User: A tryptophan lies on a strand at the binding site of this target, the Transcription regulator PadR N-terminal domain-containing protein. How does a 93-residue minibinder meet it?

Target sequence: MLDTVVLRVLCDGDNYGFGIMQHLMSRLGDDGAVLKGSTVYPLLHRLEDRGYVESYWRSGKRGTDRKYYRITKAGRACLTQRKKDWRQVARIVRRLVLSH

Starting binder sequence: PSQAELLAELRALLAEAQARAAEIRRLLEEYGGDPEVDRIIKEMALDAYEDLGDKFIDIYAQIKITPEVQDIFERVDDALQILFRILDIIKAR

Backbone model:
Amino acid sequence: MLDTVVLRVLCDGDNYGFGIMQHLMSRLGDDGAVLKGSTVYPLLHRLEDRGYVESYWRSGKRGTDRKYYRITKAGRACLTQRKKDWRQVARIVRRLVLSH
Amino acid sequence: PSQAELLAELRALLAEAQARAAEIRRLLEEYGGDPEVDRIIKEMALDAYEDLGDKFIDIYAQIKITPEVQDIFERVDDALQILFRILDIIKAR
């Protein structure tokens, strides 16, 4: 569910790919290993293709443009639904996998 | 690792990022347009982003942020933005 986490980060403000990765790393701590081999870039492209985020280019400090992402209204609705689905899955896992 | 070792790793990351981004850009400029070539270039750009990103995060988590260190990270990010531009060019085709 890394795409859900990316949508949540963008709720705090527009951000660029490495900025999102840095934010995730600071929040995940030791769990940051989930970022290896599955960079934020493929997730952002899938989210954009689905209409959950949109991208725009913004001028950087040295004149190099940076690609920024913003969550859309559809992306916020998707996040709300995925939070509900995750809560349901967590209940199922507790009952069927983590019980004695 | 020591702060001196981390700074050396960061300088090496910058050189690698600049070299890989420049090589991939050169390949797109010289050979881009053919669908099979564009697929290979896209794979190269995605692989570069993943590898450089992992190294970026590993160093960032351990190194003391000084003005010099911050400048080097920003330059690495500039190289990665070149990779994103390449991917956008291929996507537009």

Expert: The binder's third helix covers that tryptophan, target Trp57, and runs past a basic patch, while its second helix meets target Phe18, Met21 and Tyr41. All structures and effects on binding described here are computed predictions, not laboratory measurements. Each variant is compared with the parent sequence, the best design up to that point.

User: What does p.Glu74Asp do? Binder Glu74, on helix 3, forms salt bridges with target Lys61 and Arg62.

Expert: Predicted affinity is about the same, so the parent sequence stays. The shorter aspartate only grazes target Arg62 and Arg66, while binder Glu50 gains contact with target Ser38. The original bridges appear dispensable here.

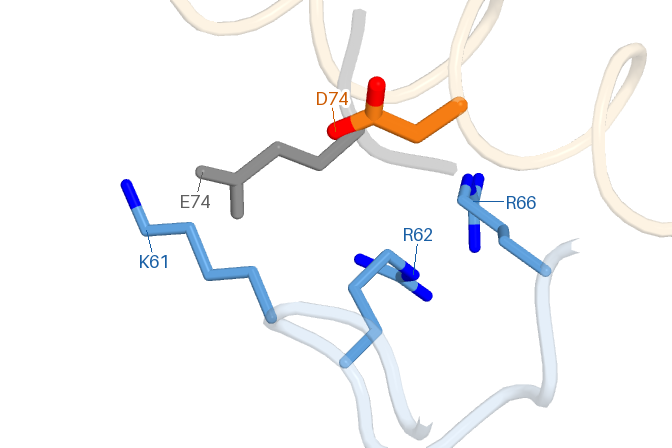
The p.Glu74Asp replacement, with the old side chain in gray, the new one in orange, and target Lys61, Arg62 and Arg66 in blue. Throughout, dashed lines are the polar contacts of just the one model drawn; the text goes by what most predictions agree on, which may be fewer bonds.

User: And p.Asp77Glu? Binder Asp77, on helix 3, rests against target Tyr16 and pairs with target Arg66.

Expert: This variant is expected to be a weaker binder. It has no reliable modelled placement, so its contacts are unknown. Since the charge is unchanged, the extra methylene may simply not fit.

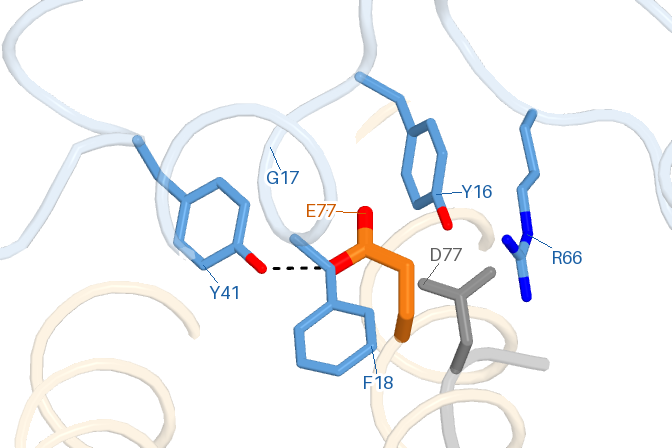
The p.Asp77Glu replacement among target Tyr16, Phe18, Tyr41 and Arg66.

User: Binder Asp71, earlier in that helix, makes a salt bridge to target Arg62. What about p.Asp71Gln?

Expert: Predicted affinity holds level, and aspartate stays. The neutral glutamine finds no lasting partner, suggesting that this bridge to a target loop contributes little.

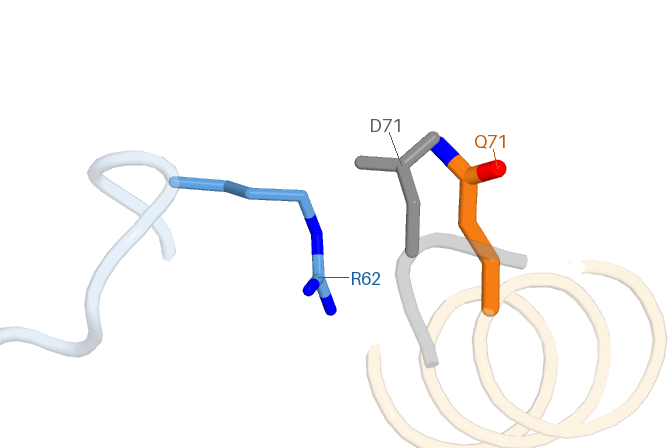
The p.Asp71Gln replacement beside target Arg62.

User: How does p.Arg75Ile fare? Binder Arg75, also on helix 3, only brushes target Arg62.

Expert: There is little change in predicted affinity, and the replacement is not kept. Isoleucine lies against target Arg62 and removes a like charge near it, apparently without much benefit.

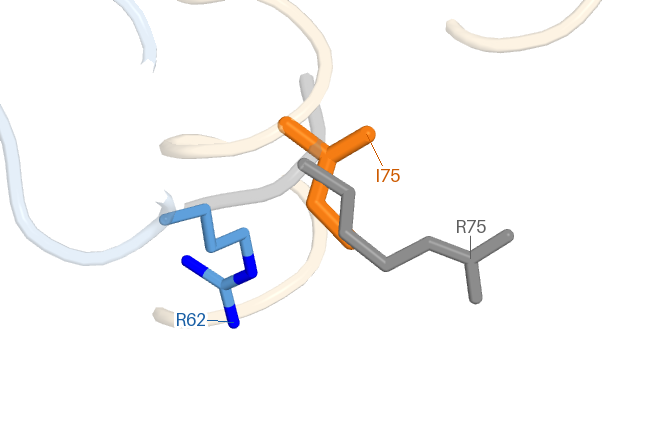
Target Arg62 with the p.Arg75Ile replacement.

User: On helix 2, binder Ile57 touches target Met21. What happens with p.Ile57Glu?

Expert: It is expected to bind about as well, so isoleucine remains. Glutamate still reaches target Met21 and adds a hydrogen bond to the backbone of target Thr39. That bond may offset the cost of placing a charge beside a nonpolar surface.

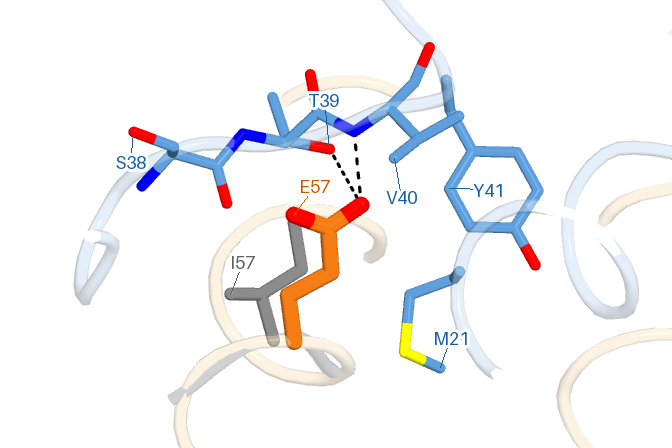
The p.Ile57Glu replacement near target Met21 and Thr39, with the old binder laid onto the new pose.

User: Binder Asp88, on helix 3, lies against target Trp57, hydrogen-bonds to it and pairs with target Lys67. What of p.Asp88Asn?

Expert: Predicted affinity falls, and the variant cannot be placed with confidence. Asparagine is similar in size but cannot form a salt bridge, so the negative charge probably matters.

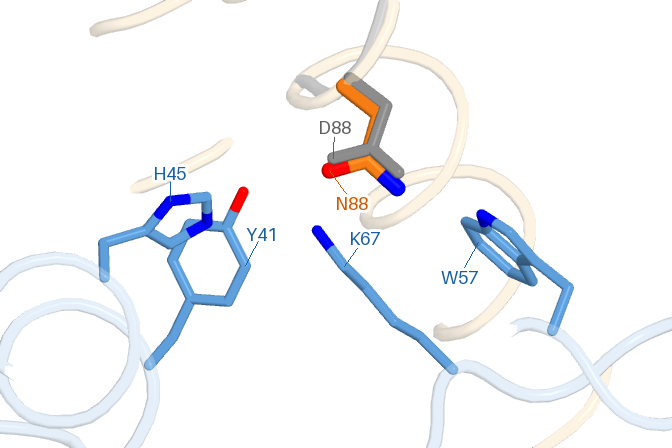
The p.Asp88Asn variant laid onto the earlier design's pose, near target Trp57 and Lys67.

User: And p.Arg85Val? Binder Arg85, a turn earlier, leans on target Trp57 and bridges to target Asp65.

Expert: Predicted affinity hardly moves, and arginine is retained. Valine keeps the tryptophan contact without the bridge. Elsewhere, binder Glu74 and Asp78 lose bridges to target Arg62, which binder Arg75 now approaches, and binder Asp77 loses its bridge to target Arg66. New contacts may compensate: binder Tyr49 meets target Ser38, and binder Glu74 hydrogen-bonds to target Tyr16.

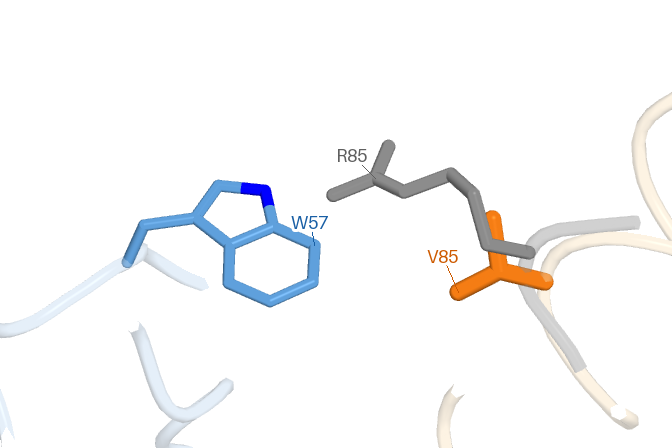
The p.Arg85Val replacement at target Trp57, with the old binder laid onto the new pose.

User: What about p.Asp77Met/p.Leu80Trp on helix 3? Binder Asp77 engages target Tyr16 and Arg66, while binder Leu80 has no consistent target contact.

Expert: The pair is expected to give a weaker binder. No trustworthy pose emerges. Losing the short acid, adding a bulky ring, or both could be responsible, and this variant does not separate them.

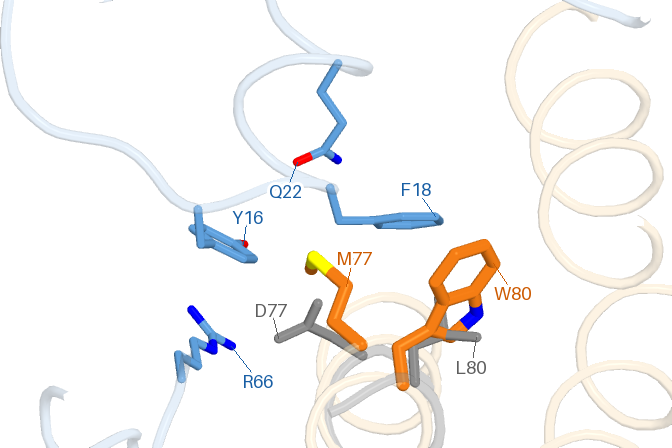
The p.Asp77Met/p.Leu80Trp replacements with target Tyr16, Phe18, Gln22 and Arg66.

User: What about p.Asp54Lys/p.Phe56Met on helix 2? Binder Asp54 skims target Lys36 and Gly37, and binder Phe56 sits against target Phe18.

Expert: Predicted affinity rises, and this becomes the parent sequence. Lysine lies along the target loop at Gly37, Ser38 and Thr39, while methionine reaches both target Phe18 and Tyr41. Binder Asp58 and Asp77 gain hydrogen bonds to the backbones of target Gly37 and Phe18, respectively. The flexible side chains may let the surfaces fit more closely, though neither replacement can be credited alone.

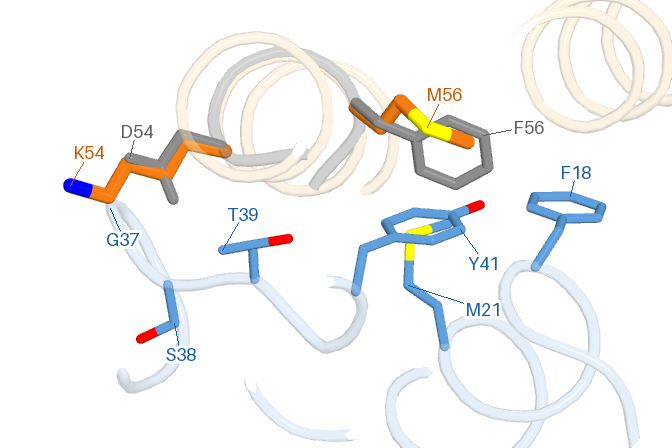
The p.Asp54Lys/p.Phe56Met replacements near target Phe18, Gly37, Ser38, Thr39 and Tyr41, with the old binder laid onto the new pose.

User: With binder Lys54 along that loop, what does p.Lys54Thr do?

Expert: Expected binding is much the same, and lysine stays. Threonine makes only glancing contact with target Gly37 and Thr39. Target Phe18 also loses its contact with binder Gln70 and its backbone bond to binder Asp77. A long, positive side chain therefore seems unnecessary here.

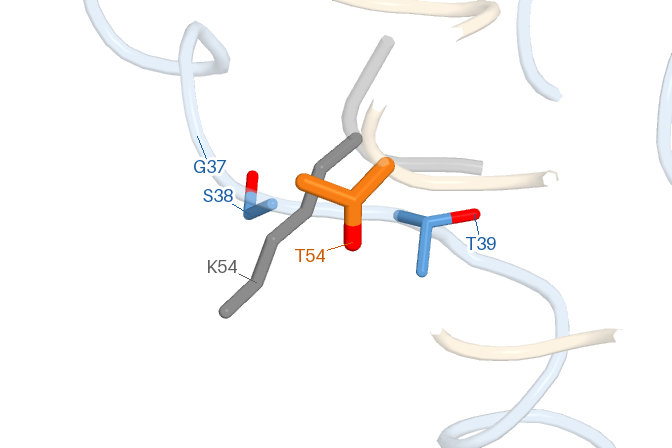
The p.Lys54Thr replacement beside target Gly37, Ser38 and Thr39.

User: In the current parent sequence, binder Leu80 touches target Tyr41. How does p.Leu80Ile compare?

Expert: It is expected to be a stronger binder and is carried forward. Isoleucine meets the same tyrosine, and binder Glu50 gains contact with target Pro42. Branching nearer the backbone may adjust the fit in this particular background, but the contacts offer little explanation.

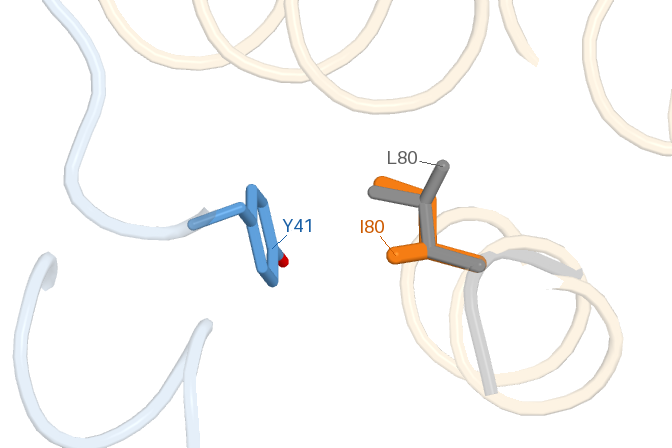
The p.Leu80Ile replacement against target Tyr41.

User: Binder Arg85 still contacts target Trp57 and Asp65. What does p.Arg85Val do in this parent sequence?

Expert: This time predicted affinity falls. Valine again keeps the tryptophan contact and gives up the bridge, and binder Glu74 loses a bridge to target Arg66. No compensating contacts appear now, which may explain why the same replacement was tolerated earlier.

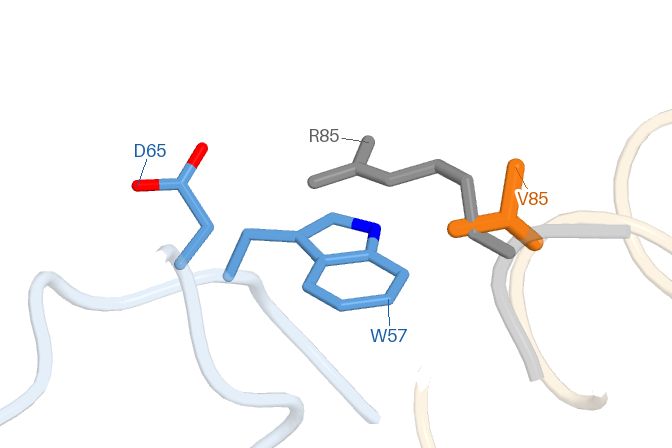
The p.Arg85Val replacement with target Trp57 and Asp65.

User: And p.Lys54Glu/p.Asp78Glu? Binder Lys54 follows the target loop from Gly37 to Thr39, and binder Asp78, on helix 3, pairs with target Arg66.

Expert: A weaker binder is expected. Binder Glu54 touches only target Thr39, while binder Glu78 bridges to target Arg62 and meets target Thr64. Binder Glu74 gains a hydrogen bond to target Tyr16, but binder Tyr60 loses its bond to target Gln22, and binder Gln70 leaves target Phe18. Either replacement could be unsettling the interface.

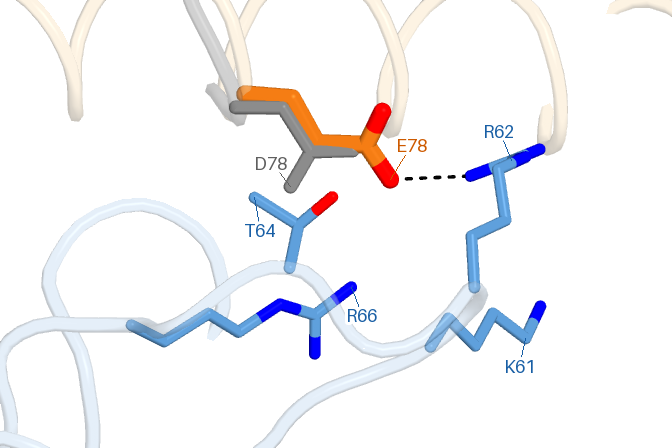
The p.Asp78Glu replacement among target Lys61, Arg62, Thr64 and Arg66.

User: Binder Tyr60, on helix 2, contacts target Phe18, Met21, Gln22 and Met25, with a hydrogen bond to the glutamine. What follows from p.Tyr60Ser?

Expert: Predicted affinity falls. Serine scarcely reaches target Met25, probably leaving bare the helix surface that the ring covered. Binder Lys54, Gln70 and Glu74 also lose interactions with target Ser38, Phe18 and Arg66, respectively.

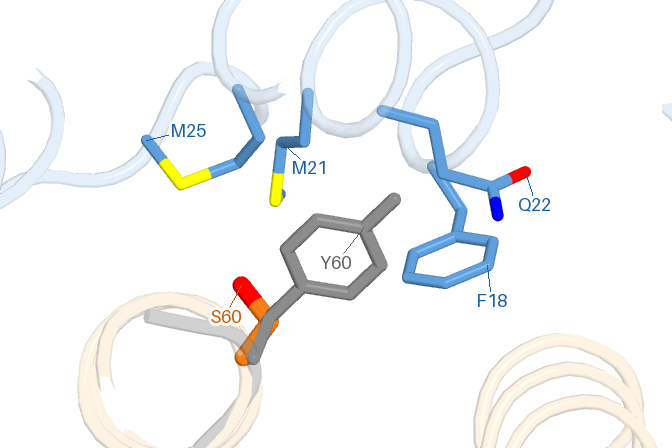
The p.Tyr60Ser replacement facing target Phe18, Met21, Gln22 and Met25.

User: Binder Tyr49, on the same helix, rests on target Tyr41 and Pro42. What follows from p.Tyr49Ile?

Expert: Predicted affinity rises sharply, making this the parent sequence. Isoleucine touches the same residues, and binder Asp77 actually loses its salt bridge to target Arg66. A compact nonpolar side chain may fit against those rings better than tyrosine does, but the contacts do not explain so large a gain.

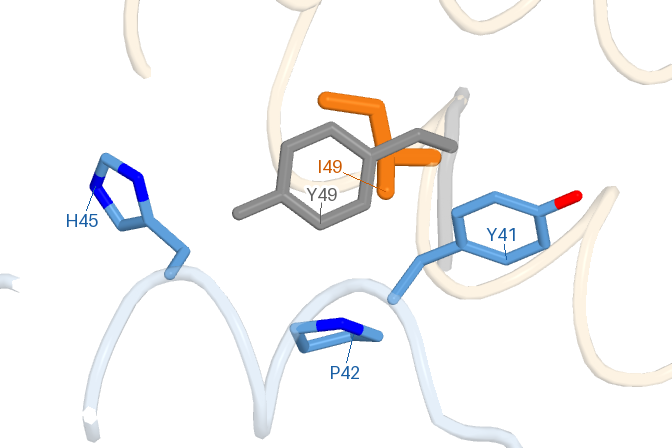
The p.Tyr49Ile replacement near target Tyr41, Pro42 and His45.

User: What if binder Ile80, still against target Tyr41, is changed back with p.Ile80Leu?

Expert: Predicted affinity is essentially unchanged, so isoleucine stays. Leucine keeps the tyrosine contact. The earlier advantage of isoleucine seems to depend on context, perhaps because binder Ile49 now sits on the same target ring.

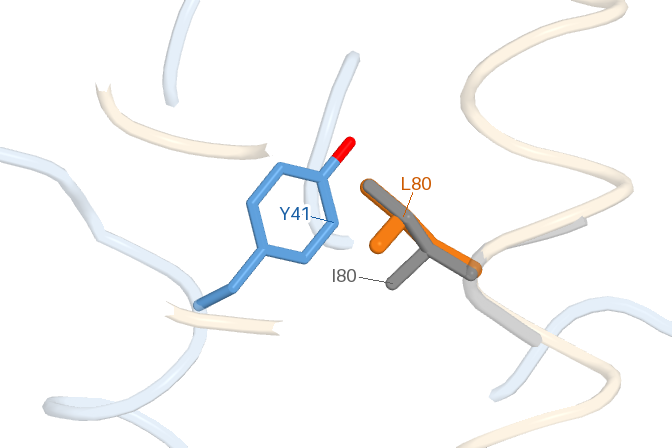
Target Tyr41 beside the p.Ile80Leu replacement.

User: Binder Phe73, on helix 3, meets target Phe18. How about p.Phe73Leu?

Expert: The variant is expected to bind comparably and is not adopted. Leucine maintains that contact, and binder Met56 gains one with target Met21. Nonpolar bulk appears sufficient here without an aromatic ring.

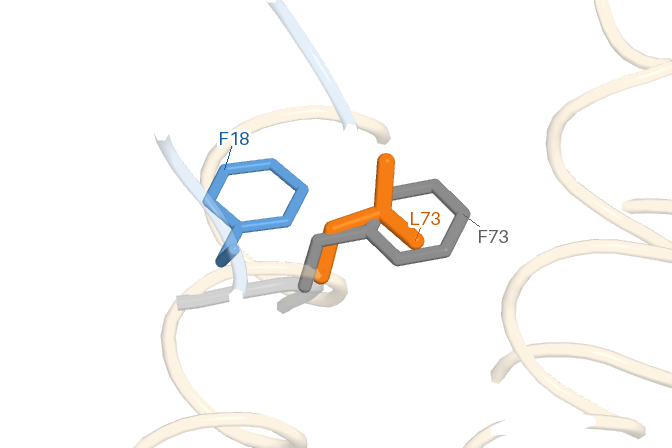
The p.Phe73Leu replacement against target Phe18.

User: What does p.Asp71Glu do, given binder Asp71's bridge to target Arg62?

Expert: It leaves predicted affinity about where it is, and aspartate remains. Glutamate preserves the bridge. Since glutamine earlier lost it at no evident cost, this position seems permissive.

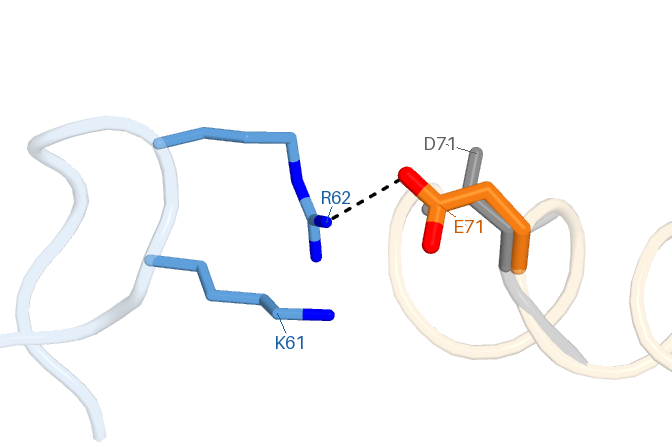
The p.Asp71Glu replacement near target Lys61 and Arg62.

User: And p.Tyr60Gln? Binder Tyr60 still covers target Phe18, Met21 and Met25 and hydrogen-bonds to target Gln22.

Expert: This is expected to be a weaker binder. Glutamine retains contact only with target Met25. As with serine, a polar side chain apparently cannot stand in for the broad ring, although neither variant separates the ring's role from that of its hydroxyl.

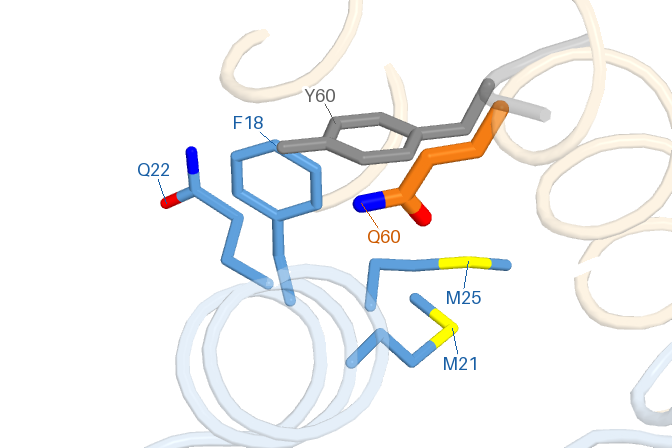
The p.Tyr60Gln replacement facing target Phe18, Met21, Gln22 and Met25.

User: Which design is best overall?

Expert: The one carrying p.Tyr49Ile/p.Asp54Lys/p.Phe56Met/p.Leu80Ile. It is expected to be a far stronger binder than the start, and its interface is modelled with confidence.

Final binder sequence: PSQAELLAELRALLAEAQARAAEIRRLLEEYGGDPEVDRIIKEMALDAIEDLGKKMIDIYAQIKITPEVQDIFERVDDAIQILFRILDIIKAR

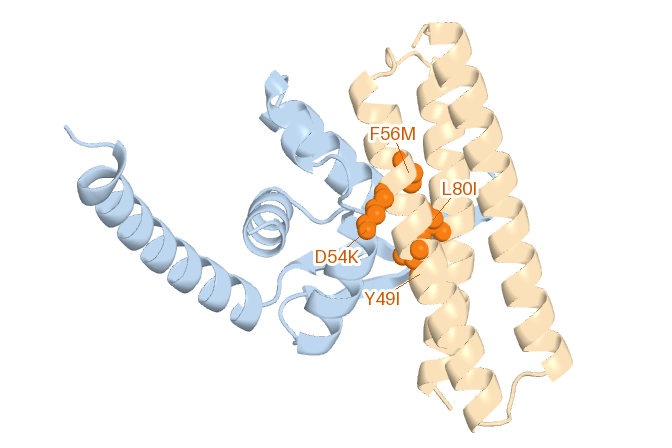
The whole final complex, with the target in pale blue, the binder in pale orange and the side chains that differ from the start as orange spheres.

User: What does this target want from a binder?

Expert: The predictions favor well-fitted nonpolar side chains around target Tyr41, Pro42 and Phe18. Isoleucine at binder position 49 gives the largest predicted gain, and isoleucine or leucine then serves at 80. Binder Met56 is favored together with Lys54, although threonine also serves at 54. Binder position 60 suits tyrosine, whose ring spans the target helix from Phe18 to Met25.

On helix 3, they favor specific polar residues: binder Asp77 beside target Tyr16, hydrogen-bonded to target Tyr41 and the Phe18 backbone; binder Asp88 facing target Trp57 and Lys67; and, in the later background, binder Arg85 reaching target Trp57 and Asp65. Binder positions 57, 71, 73, 74 and 75 tolerate the replacements tried, so a visible contact does not always mark an essential residue.

The predictions argue against lengthening binder Asp77, neutralizing Asp88, or exchanging Tyr60 for a smaller polar residue. They also disfavor p.Asp77Met/p.Leu80Trp and p.Lys54Glu/p.Asp78Glu as pairs.